Computational notebook: a 79-residue minibinder against the methyltransferase RlmH

The target is ribosomal RNA large subunit methyltransferase H (RlmH) from Syntrophobacteraceae, an enzyme that methylates ribosomal RNA. The binder is a small protein built from three helices. Structures and outcomes alike are computed, not measured: each mutation is judged by how a structure prediction model rates the resulting interface.

Target sequence: MKIRLLFVGKTNLPEVESGVARYVERIRRYAPITVRTVRAEKIGKKANEDLVRLKESERLLSAVEARSHLVVWDERGRLMTSEEFAAFLGDLEKRAVPETCMAVGGPLGFASTVRERANDLLSLSRMTFPHDLARLLVTEQIYRAFTILKGEPYHK

Starting binder sequence: GEEEEEEEESEYEEMIRIFVRALRAAERYYYPEEGYDESAMRELLRLIAPVFADYEDEEEILARLERRFEREEEEERRQ

Predicted starting complex, target first:
Amino acid sequence: MKIRLLFVGKTNLPEVESGVARYVERIRRYAPITVRTVRAEKIGKKANEDLVRLKESERLLSAVEARSHLVVWDERGRLMTSEEFAAFLGDLEKRAVPETCMAVGGPLGFASTVRERANDLLSLSRMTFPHDLARLLVTEQIYRAFTILKGEPYHK
Amino acid sequence: GEEEEEEEESEYEEMIRIFVRALRAAERYYYPEEGYDESAMRELLRLIAPVFADYEDEEEILARLERRFEREEEEERRQ
Repeated sequence: MKIRLLFVGKTNLPEVESGVARYVERIRRYAPITVRTVRAEKIGKKANEDLVRLKESERLLSAVEARSHLVVWDERGRLMTSEEFAAFLGDLEKRAVPETCMAVGGPLGFASTVRERANDLLSLSRMTFPHDLARLLVTEQIYRAFTILKGEPYHK
Repeated sequence: GEEEEEEEESEYEEMIRIFVRALRAAERYYYPEEGYDESAMRELLRLIAPVFADYEDEEEILARLERRFEREEEEERRQ
């Protein structure tokens, strides 16, 4: 199963970019993984946030192939323990899903069109996270899930 | 090979370092007017602690993160 990370806009935090890259490298021991960042919409003076959100969401969806399993990370999604998330990924592997896309939104989040397309809607927390940190947390959780599935030690 | 944990950073210690650096960067970016806000940082730490440890209690995770945070701060002063 291939993993594809989809982000909206570049991060303003090189430390996050570096951490994501490190965990992507670790995940490659278990599965092919790519990262794609779709362009954020430039926010002028008093931009309409709903329109910006819609445009960014359309760009993200155009990067998702019709046969891909789309997981959207959004505060409205289901909460999972690390063990539950590992089981979730294991189930996708058992079903021979060819590609799983993991989408993490920008500061404005996603339009309803993204949530409607999503095969699964997941959340890291009930509380609002800075979207940059969400990228790092999602990436680390994917790595952790593979270590759980393979029975490898990762932490003590 | 003799060991996977000679004197190099363990996988767990590397995780702590990565997140501490990301948390510090996020704090500076999202709270620039107030500088370091211990309450906001502790809230962020509480949100991520359960994600990383099934068998360590929250206070031990927080203490590890805080010690690493202090170490990173000290390294910055030496530059």

In the starting model, helix 1 of the binder lies along the target's helical surface. Its E11 and E14 form salt bridges with the target's R26 and R22, and its R28 pairs with the target's E15. Between these charges, I18, F19 and L23 pack on the target's L136, L137 and L133. Y29 reaches the target's N12 and L13, and Y30 reaches D132. Helix 2 adds L47, I48, V51 and F52, which cover the target's M127, F129, L137 and Q141. This design is the first parent sequence.

The first round introduces I18Y, A22H and A26I, all on helix 1. The combination is computed to be strongly unfavorable, so the parent sequence stays. In the parent, I18 packs on the target's R22, Y23 and L136, A22 sits lightly against E15, V16, L133 and L136, and A26 packs on L133. The mutant has no reliable placement, so its new contacts cannot be read. One possible reason is that polar rings at 18 and 22 suit this close, largely apolar contact poorly.

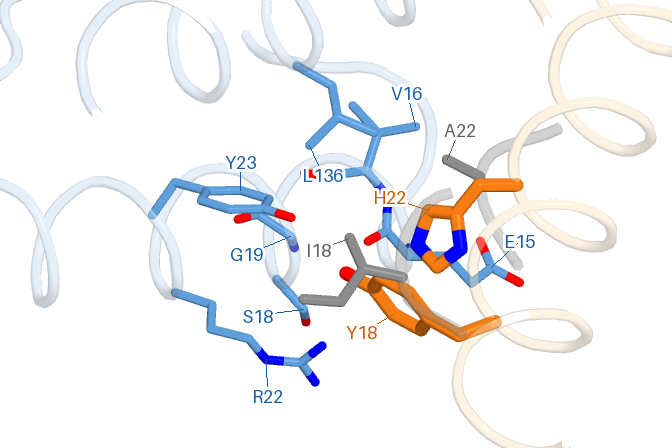
Close-up of I18Y and A22H beside the target's E15, V16, S18, G19, R22, Y23 and L136, with old side chains gray, new ones orange and target residues blue. These views use one predicted model apiece and draw its polar contacts as dashes; the discussion ignores those that don't recur across predictions.

L47G and I48M come next, side by side on helix 2. The pair is a better predicted binder and becomes the parent sequence. L47 had packed on the target's M127 and F129; G47 only grazes them and S125. M48 keeps the packing on F129 but gives up L137. Elsewhere, E11 loses its salt bridge with the target's R26, and M15 and R21 lose packing. The contacts do not explain the gain.

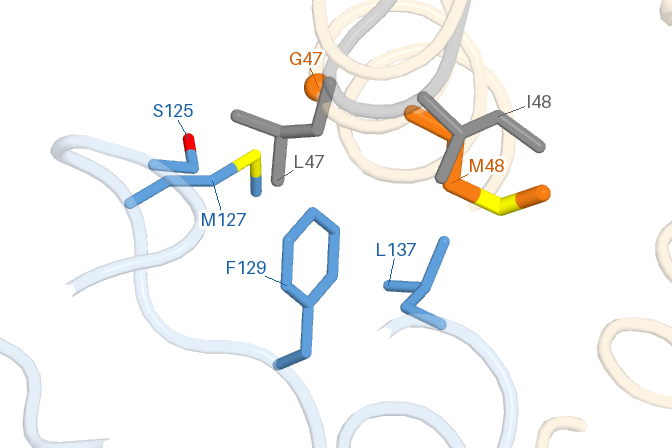
Close-up of L47G and I48M with the target's S125, M127, F129 and L137.

The following round combines A26E and R28A on helix 1 with F52Y on helix 2. It is computed to be far less favorable, and the parent sequence is unchanged. E26 packs on the target's L13 and P130 and hydrogen-bonds to the backbone of L133, but its negative charge lies near D132. A28 cannot keep the salt bridge R28 made with the target's E15. Y52 retains the packing of F52 on L137, E140 and R144 and adds a hydrogen bond to E140. The unfavorable charge at 26 and the lost one at 28 may together outweigh that addition.

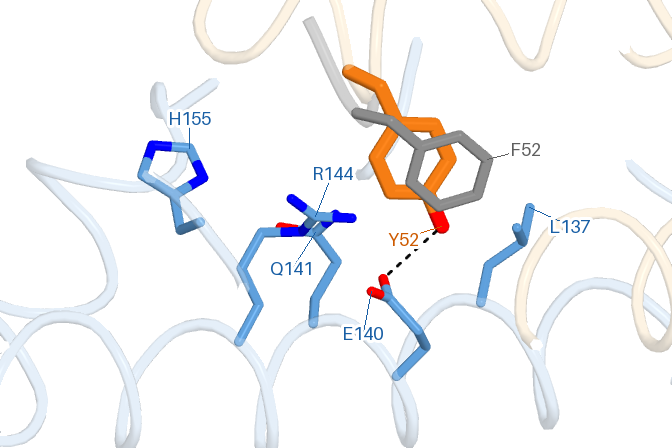
Close-up of F52Y with the target's L137, E140, Q141, R144 and H155.

E14W, E43W and I61S place one mutation on each helix. This is a much poorer predicted binder, and the parent sequence stays. Before the change, E14 forms salt bridges with the target's R22 and R26, E43 lightly touches M127, and I61 packs on H155. Afterward the model settles on no dependable placement. Tryptophan carries no charge to offer the two arginines, which probably contributes, though the three mutations are not separated.

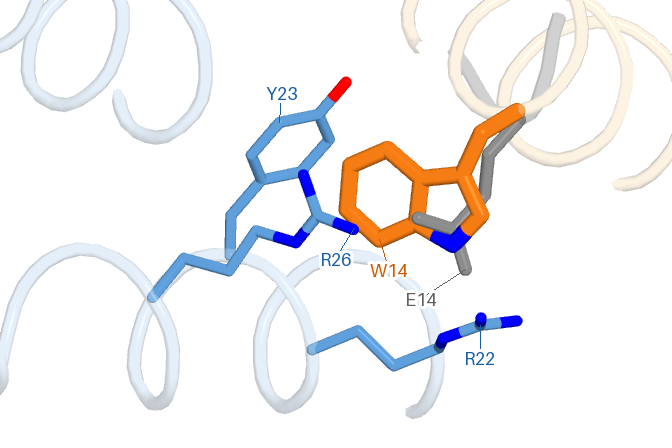
Close-up of E14W with the target's R22, Y23 and R26.

Helix 1 then takes Y12W, M15G and A26G together. The result is computed to be strongly unfavorable and is not carried forward. W12 still packs on the target's H155, as Y12 did. G15 loses the light contacts M15 made with E140, R144 and Y154, keeping only a touch on Y23, while G26 keeps only a touch on L13. Y30 gains a hydrogen bond to the target's N12, but F52 loses its packing on L137 and E140. Removing two apolar side chains plausibly weakens the interface.

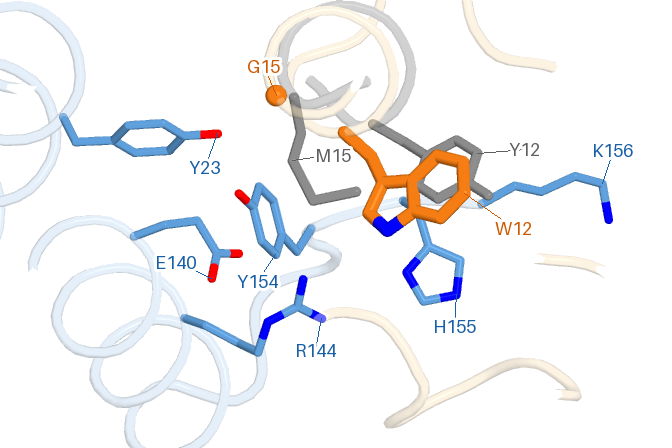
Close-up of Y12W and M15G with the target's Y23, E140, R144, Y154, H155 and K156.

D54N, in the loop after helix 2, is paired with I61L on helix 3. The pair is a poorer predicted binder, so the parent sequence remains. D54 hydrogen-bonds to the backbone of the target's S82 and E83; N54 merely brushes E83 and H155. L61 loses the packing I61 had on H155, and Y12 loses its hold there too. This thinner contact may explain the decline, but neither mutation can be singled out.

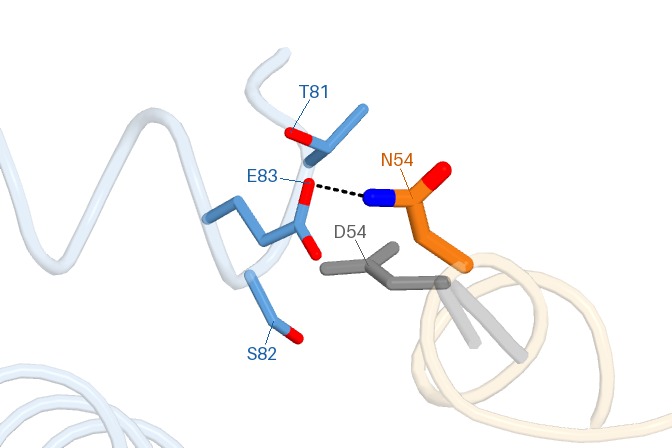
Close-up of D54N with the target's T81, S82 and E83.

In the Y29L and M48L round, one mutation falls on helix 1 and one on helix 2. Together they are computed to be far less favorable, and the parent sequence holds. Y29 packs on the target's N12 and L13 and hydrogen-bonds to N12; L29 keeps only L13. L48 exchanges the packing of M48 on F129 for packing on L137. Leucine has no polar group to offer N12, a likely part of the loss.

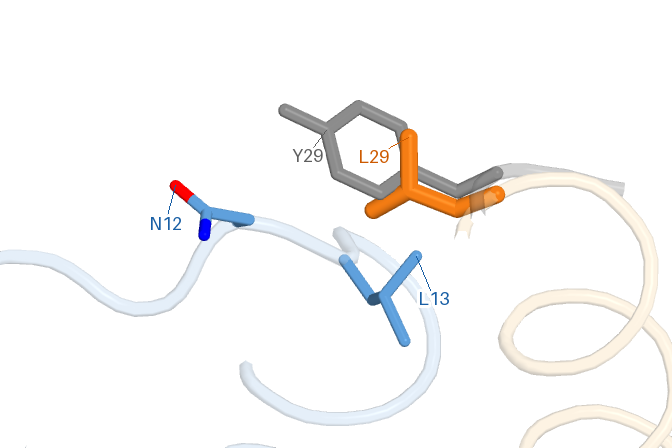
Close-up of Y29L with the target's N12 and L13.

Two arginines are tried on helix 1, as L23R and Y29R. This double mutant is a much poorer predicted binder and is set aside. R23 touches the target's L133 only lightly, as L23 did. R29 packs on L13 but, like L29 before it, loses N12. The whole binder shifts: M48 leaves F129 and V51 leaves Q141, while L44 gains packing on L137. A charged side chain beside apolar L133 is a plausible source of strain.

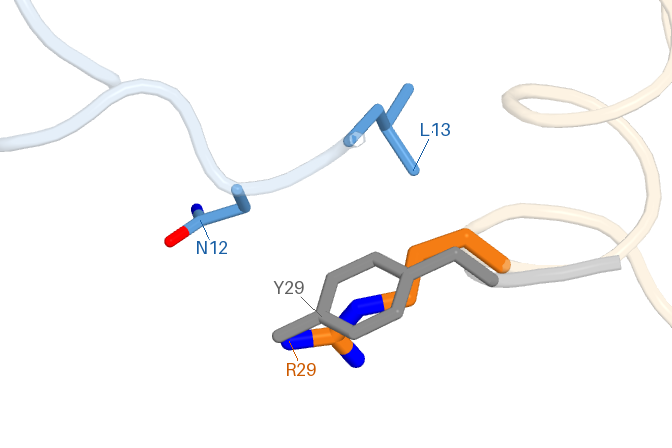
Close-up of Y29R with the target's N12 and L13.

A26V on helix 1 is joined by Y55P at the start of helix 3. The pair is computed to be favorable and becomes the parent sequence. V26 makes slight contact with the target's L13 and P130, where A26 touched L13 and L133. Residue 55 has no steady target contact before or after. E11 regains its salt bridge with R26, F19 packs on L133 and A25 on L13. Y12 loses H155 and D54 loses S82, so those contacts are evidently not essential. Valine's modest apolar bulk may help, but the share due to Y55P is unknown.

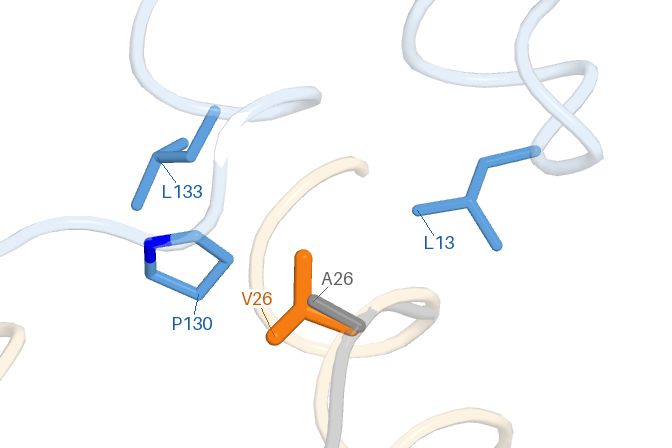
Close-up of A26V with the target's L13, P130 and L133.

Next come Y12L on helix 1 and L44Y and F52L on helix 2. The trio is a better predicted binder, and it replaces the parent sequence. L12 has only a light touch on the target's H155, in place of Y12's on Y154. Y44 keeps the packing of L44 on F129 and P130 and adds M127. L52 preserves what F52 had: packing on L137 and E140, and a hydrogen bond from its backbone to R144. The broader aromatic side chain at 44 may account for some of the gain.

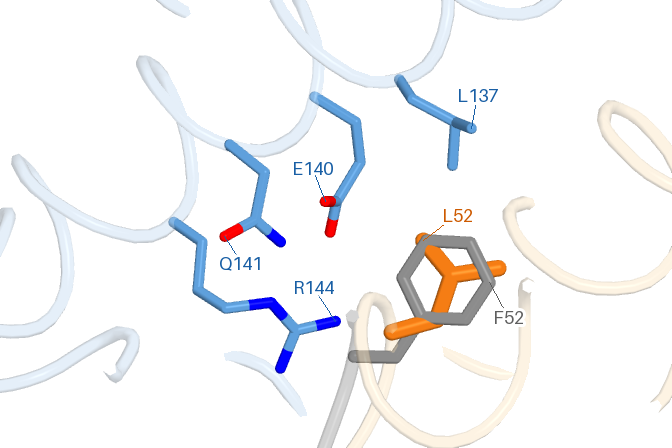
Close-up of F52L with the target's L137, E140, Q141 and R144.

L12N and R28Y return to helix 1. Their combination is computed to be strongly unfavorable, leaving the parent sequence in place. The binder's N12 lightly touches the target's Y154 and K156 instead of H155. Y28 has no steady contact, whereas R28 forms a salt bridge with E15. The neighboring Y29 also loses the target's N12. Since tyrosine is uncharged, the missing partner for E15 is a reasonable suspect.

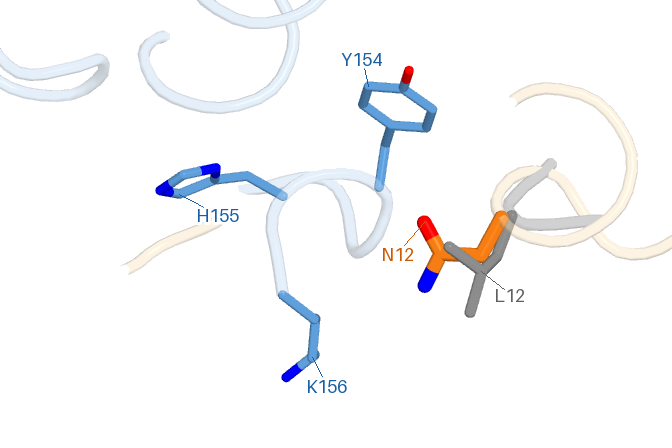
Close-up of L12N with the target's Y154, H155 and K156.

E8L, just before helix 1, is tested with E14D. The outcome is computed to be essentially neutral, and the parent sequence is kept. L8 gains packing on the target's Y154. D14 retains both salt bridges, with R22 and R26, although it loses the packing on R22. E11 moves off R26 and packs on Y143. Keeping the negative charge at 14 probably helps the shorter side chain pass.

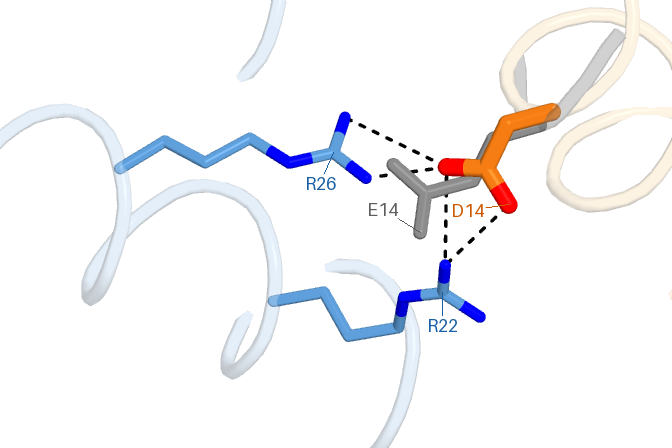
Close-up of E14D with the target's R22 and R26.

V51I on helix 2 is paired with D54H in the following loop. No meaningful change is predicted, so the parent sequence stays. I51 keeps every contact of V51: packing on the target's L124, F129, L137 and Q141, and a backbone hydrogen bond to Q141. H54 packs on H155 and K156, where D54 only touched H155, and E56 gains a salt bridge with K156. Isoleucine is close to valine in size and polarity, which fits the unchanged contacts at 51.

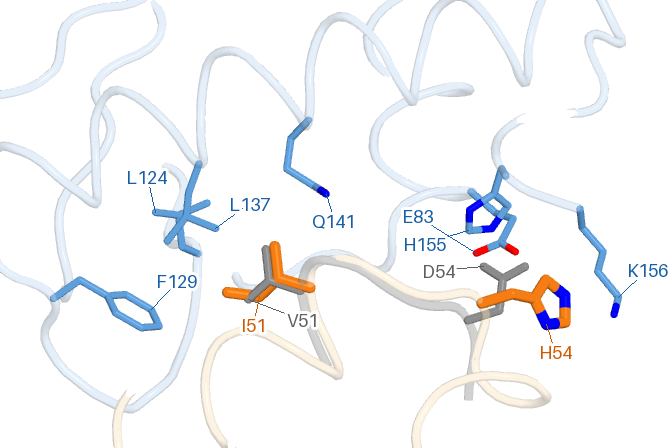
Close-up of V51I and D54H with the target's E83, L124, F129, L137, Q141, H155 and K156.

The same two mutations, V51I and D54H, are now combined with G35P in the loop between helices 1 and 2. This version is a much poorer predicted binder, and the parent sequence is retained. Residue 35 touches nothing on the target in either form. Yet I51 now packs only on S125 and F129, H54 barely meets E83, Y44 leaves P130 and M48 leaves F129. Because the pair alone is neutral, the drop follows from adding G35P. Proline is far more rigid than glycine, so the loop may no longer hold the helices as before.

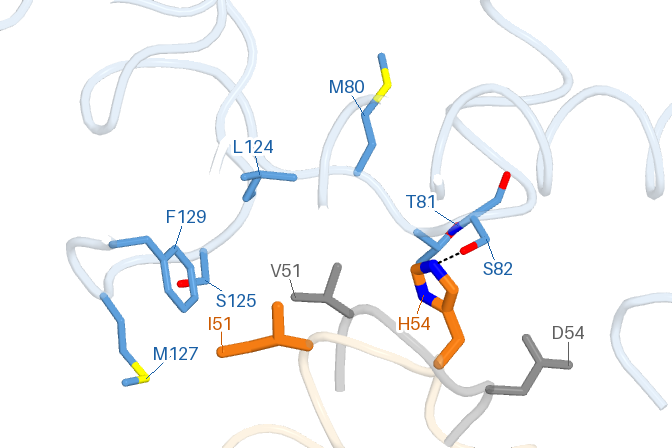
Close-up of V51I and D54H, in the version with G35P, with the target's M80, T81, S82, L124, S125, M127 and F129.

F19W, L52M and D54N span helix 1, helix 2 and the loop beyond. The set is computed to be far less favorable, and the parent sequence does not change. W19 still packs on the target's L136, L137 and E140 and gains a hydrogen bond to Y23. M52, however, barely touches R144, losing L52's packing on L137 and E140 and its backbone hydrogen bond. N54 has no steady contact, and E11 loses Y143. The losses at 52 fit the result but cannot be isolated as its cause.

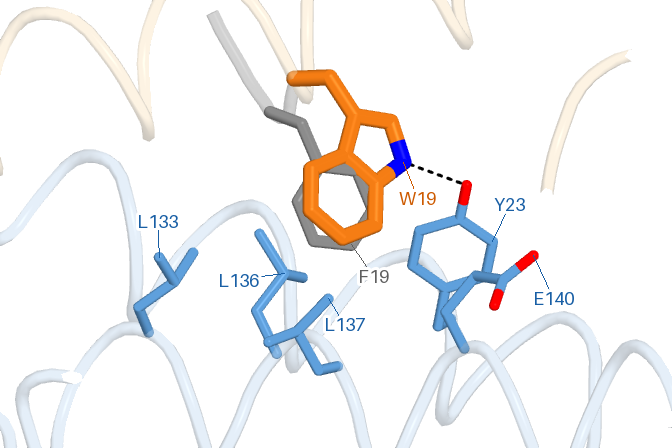
Close-up of F19W with the target's Y23, L133, L136, L137 and E140.

L12A and E14K both fall on helix 1. Together they make a much poorer predicted binder, so the parent sequence stands. L12 touches the target's H155 only lightly, while E14 pairs with R22 and R26. The mutant has no trustworthy placement to examine. Lysine brings a positive charge toward two arginines, and that repulsion is a likely contributor.

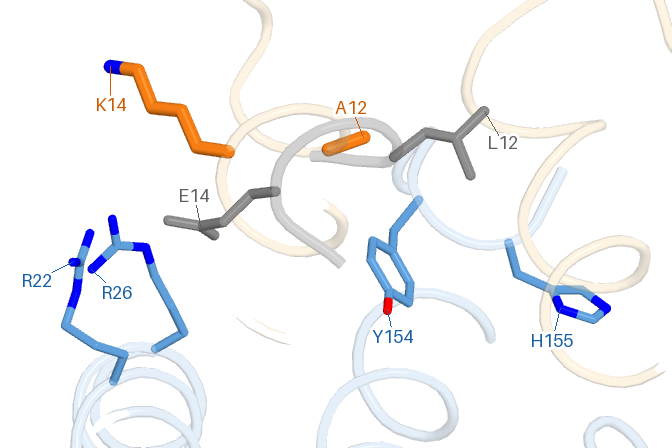
Close-up of E14K and L12A with the target's R22, R26, Y154 and H155.

Helix 1 next receives E11V, F19Y and V26F. The combination is computed to be unfavorable, and it is not carried forward. V11 still packs on the target's R26 and Y154 but loses the salt bridge with R26 and the hydrogen bond to Y143. Y19 keeps the packing of F19 and adds hydrogen bonds to the backbone of L136 and L137. F26 packs more fully on L13, P130 and L133, while A25 leaves L13 and M48 leaves L137. The charge missing at 11 may outweigh the added contacts.

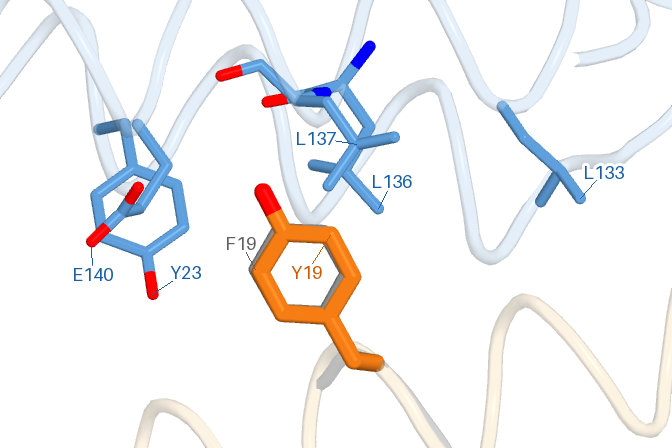
Close-up of F19Y with the target's Y23, L133, L136, L137 and E140.

A22V on helix 1 is grouped with Y44S and L52F on helix 2. This is a poorer predicted binder, and the parent sequence remains. V22 packs on the target's E15, V16 and L136, but I18 leaves L136 and R28 loses its salt bridge with E15. S44 drops all of Y44's packing on M127, F129 and P130. F52 keeps the contacts of L52. Serine is small and polar, a poor replacement for an aromatic side chain here, though the other changes may also matter.

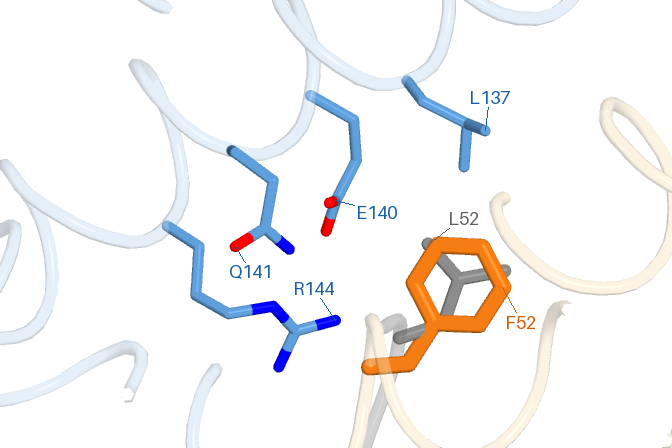
Close-up of L52F with the target's L137, E140, Q141 and R144.

The best design overall is therefore the parent sequence set by Y12L, L44Y and F52L, which also carries L47G, I48M, A26V and Y55P. It is a far better predicted binder than the starting design, and its modelled interface is confident.

Final binder sequence: GEEEEEEEESELEEMIRIFVRALRAVERYYYPEEGYDESAMREYLRGMAPVLADPEDEEEILARLERRFEREEEEERRQ

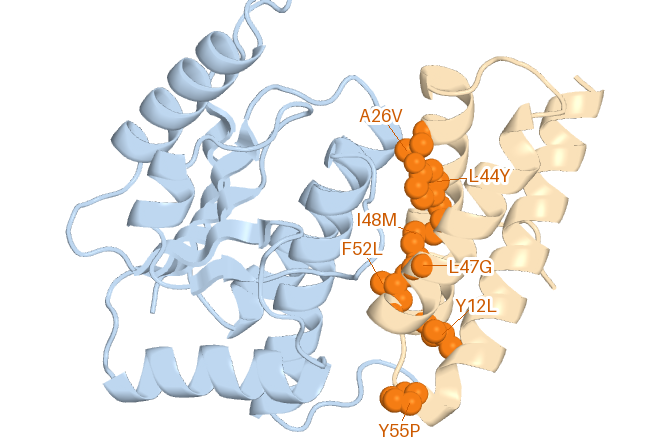
The whole final complex, with the target pale blue, the binder pale orange and the side chains that differ from the start shown as orange spheres.

What this target wants, as far as the predictions favor, is a binder whose charges match its own. Position 14 needs an acid facing the target's R22 and R26: aspartate is tolerated, while the sets containing tryptophan or lysine fare far worse. E11 adds a second acid near R26, though its contacts vary even among designs that do well. Position 28 calls for a positive charge opposite E15, and Y29 suits N12 and L13; the replacements tried at both sites all come in losing combinations.

Between the charges, the surface favors apolar side chains. I18 and F19 serve the region around L136 and L137, and L52 packs on L137 and E140. On helix 2, Y44 covers M127, F129 and P130, M48 packs on F129, L133 and L137, and position 51 accepts valine or isoleucine. Valine is the favored choice tried at 26, where glutamate, glycine, isoleucine and phenylalanine appear only in poorer sets. Alanine at 22 is best left alone on present evidence.

The clearest warning is G35P, since the same design without it is neutral: a residue that never touches the target can still matter. The others are softer, because the mutations arrived together. Avoid reversing or removing the charges at 14 and 28, placing an acid near D132, or putting a small polar residue at 44. Added contacts alone are no guarantee, as several losing combinations gain some.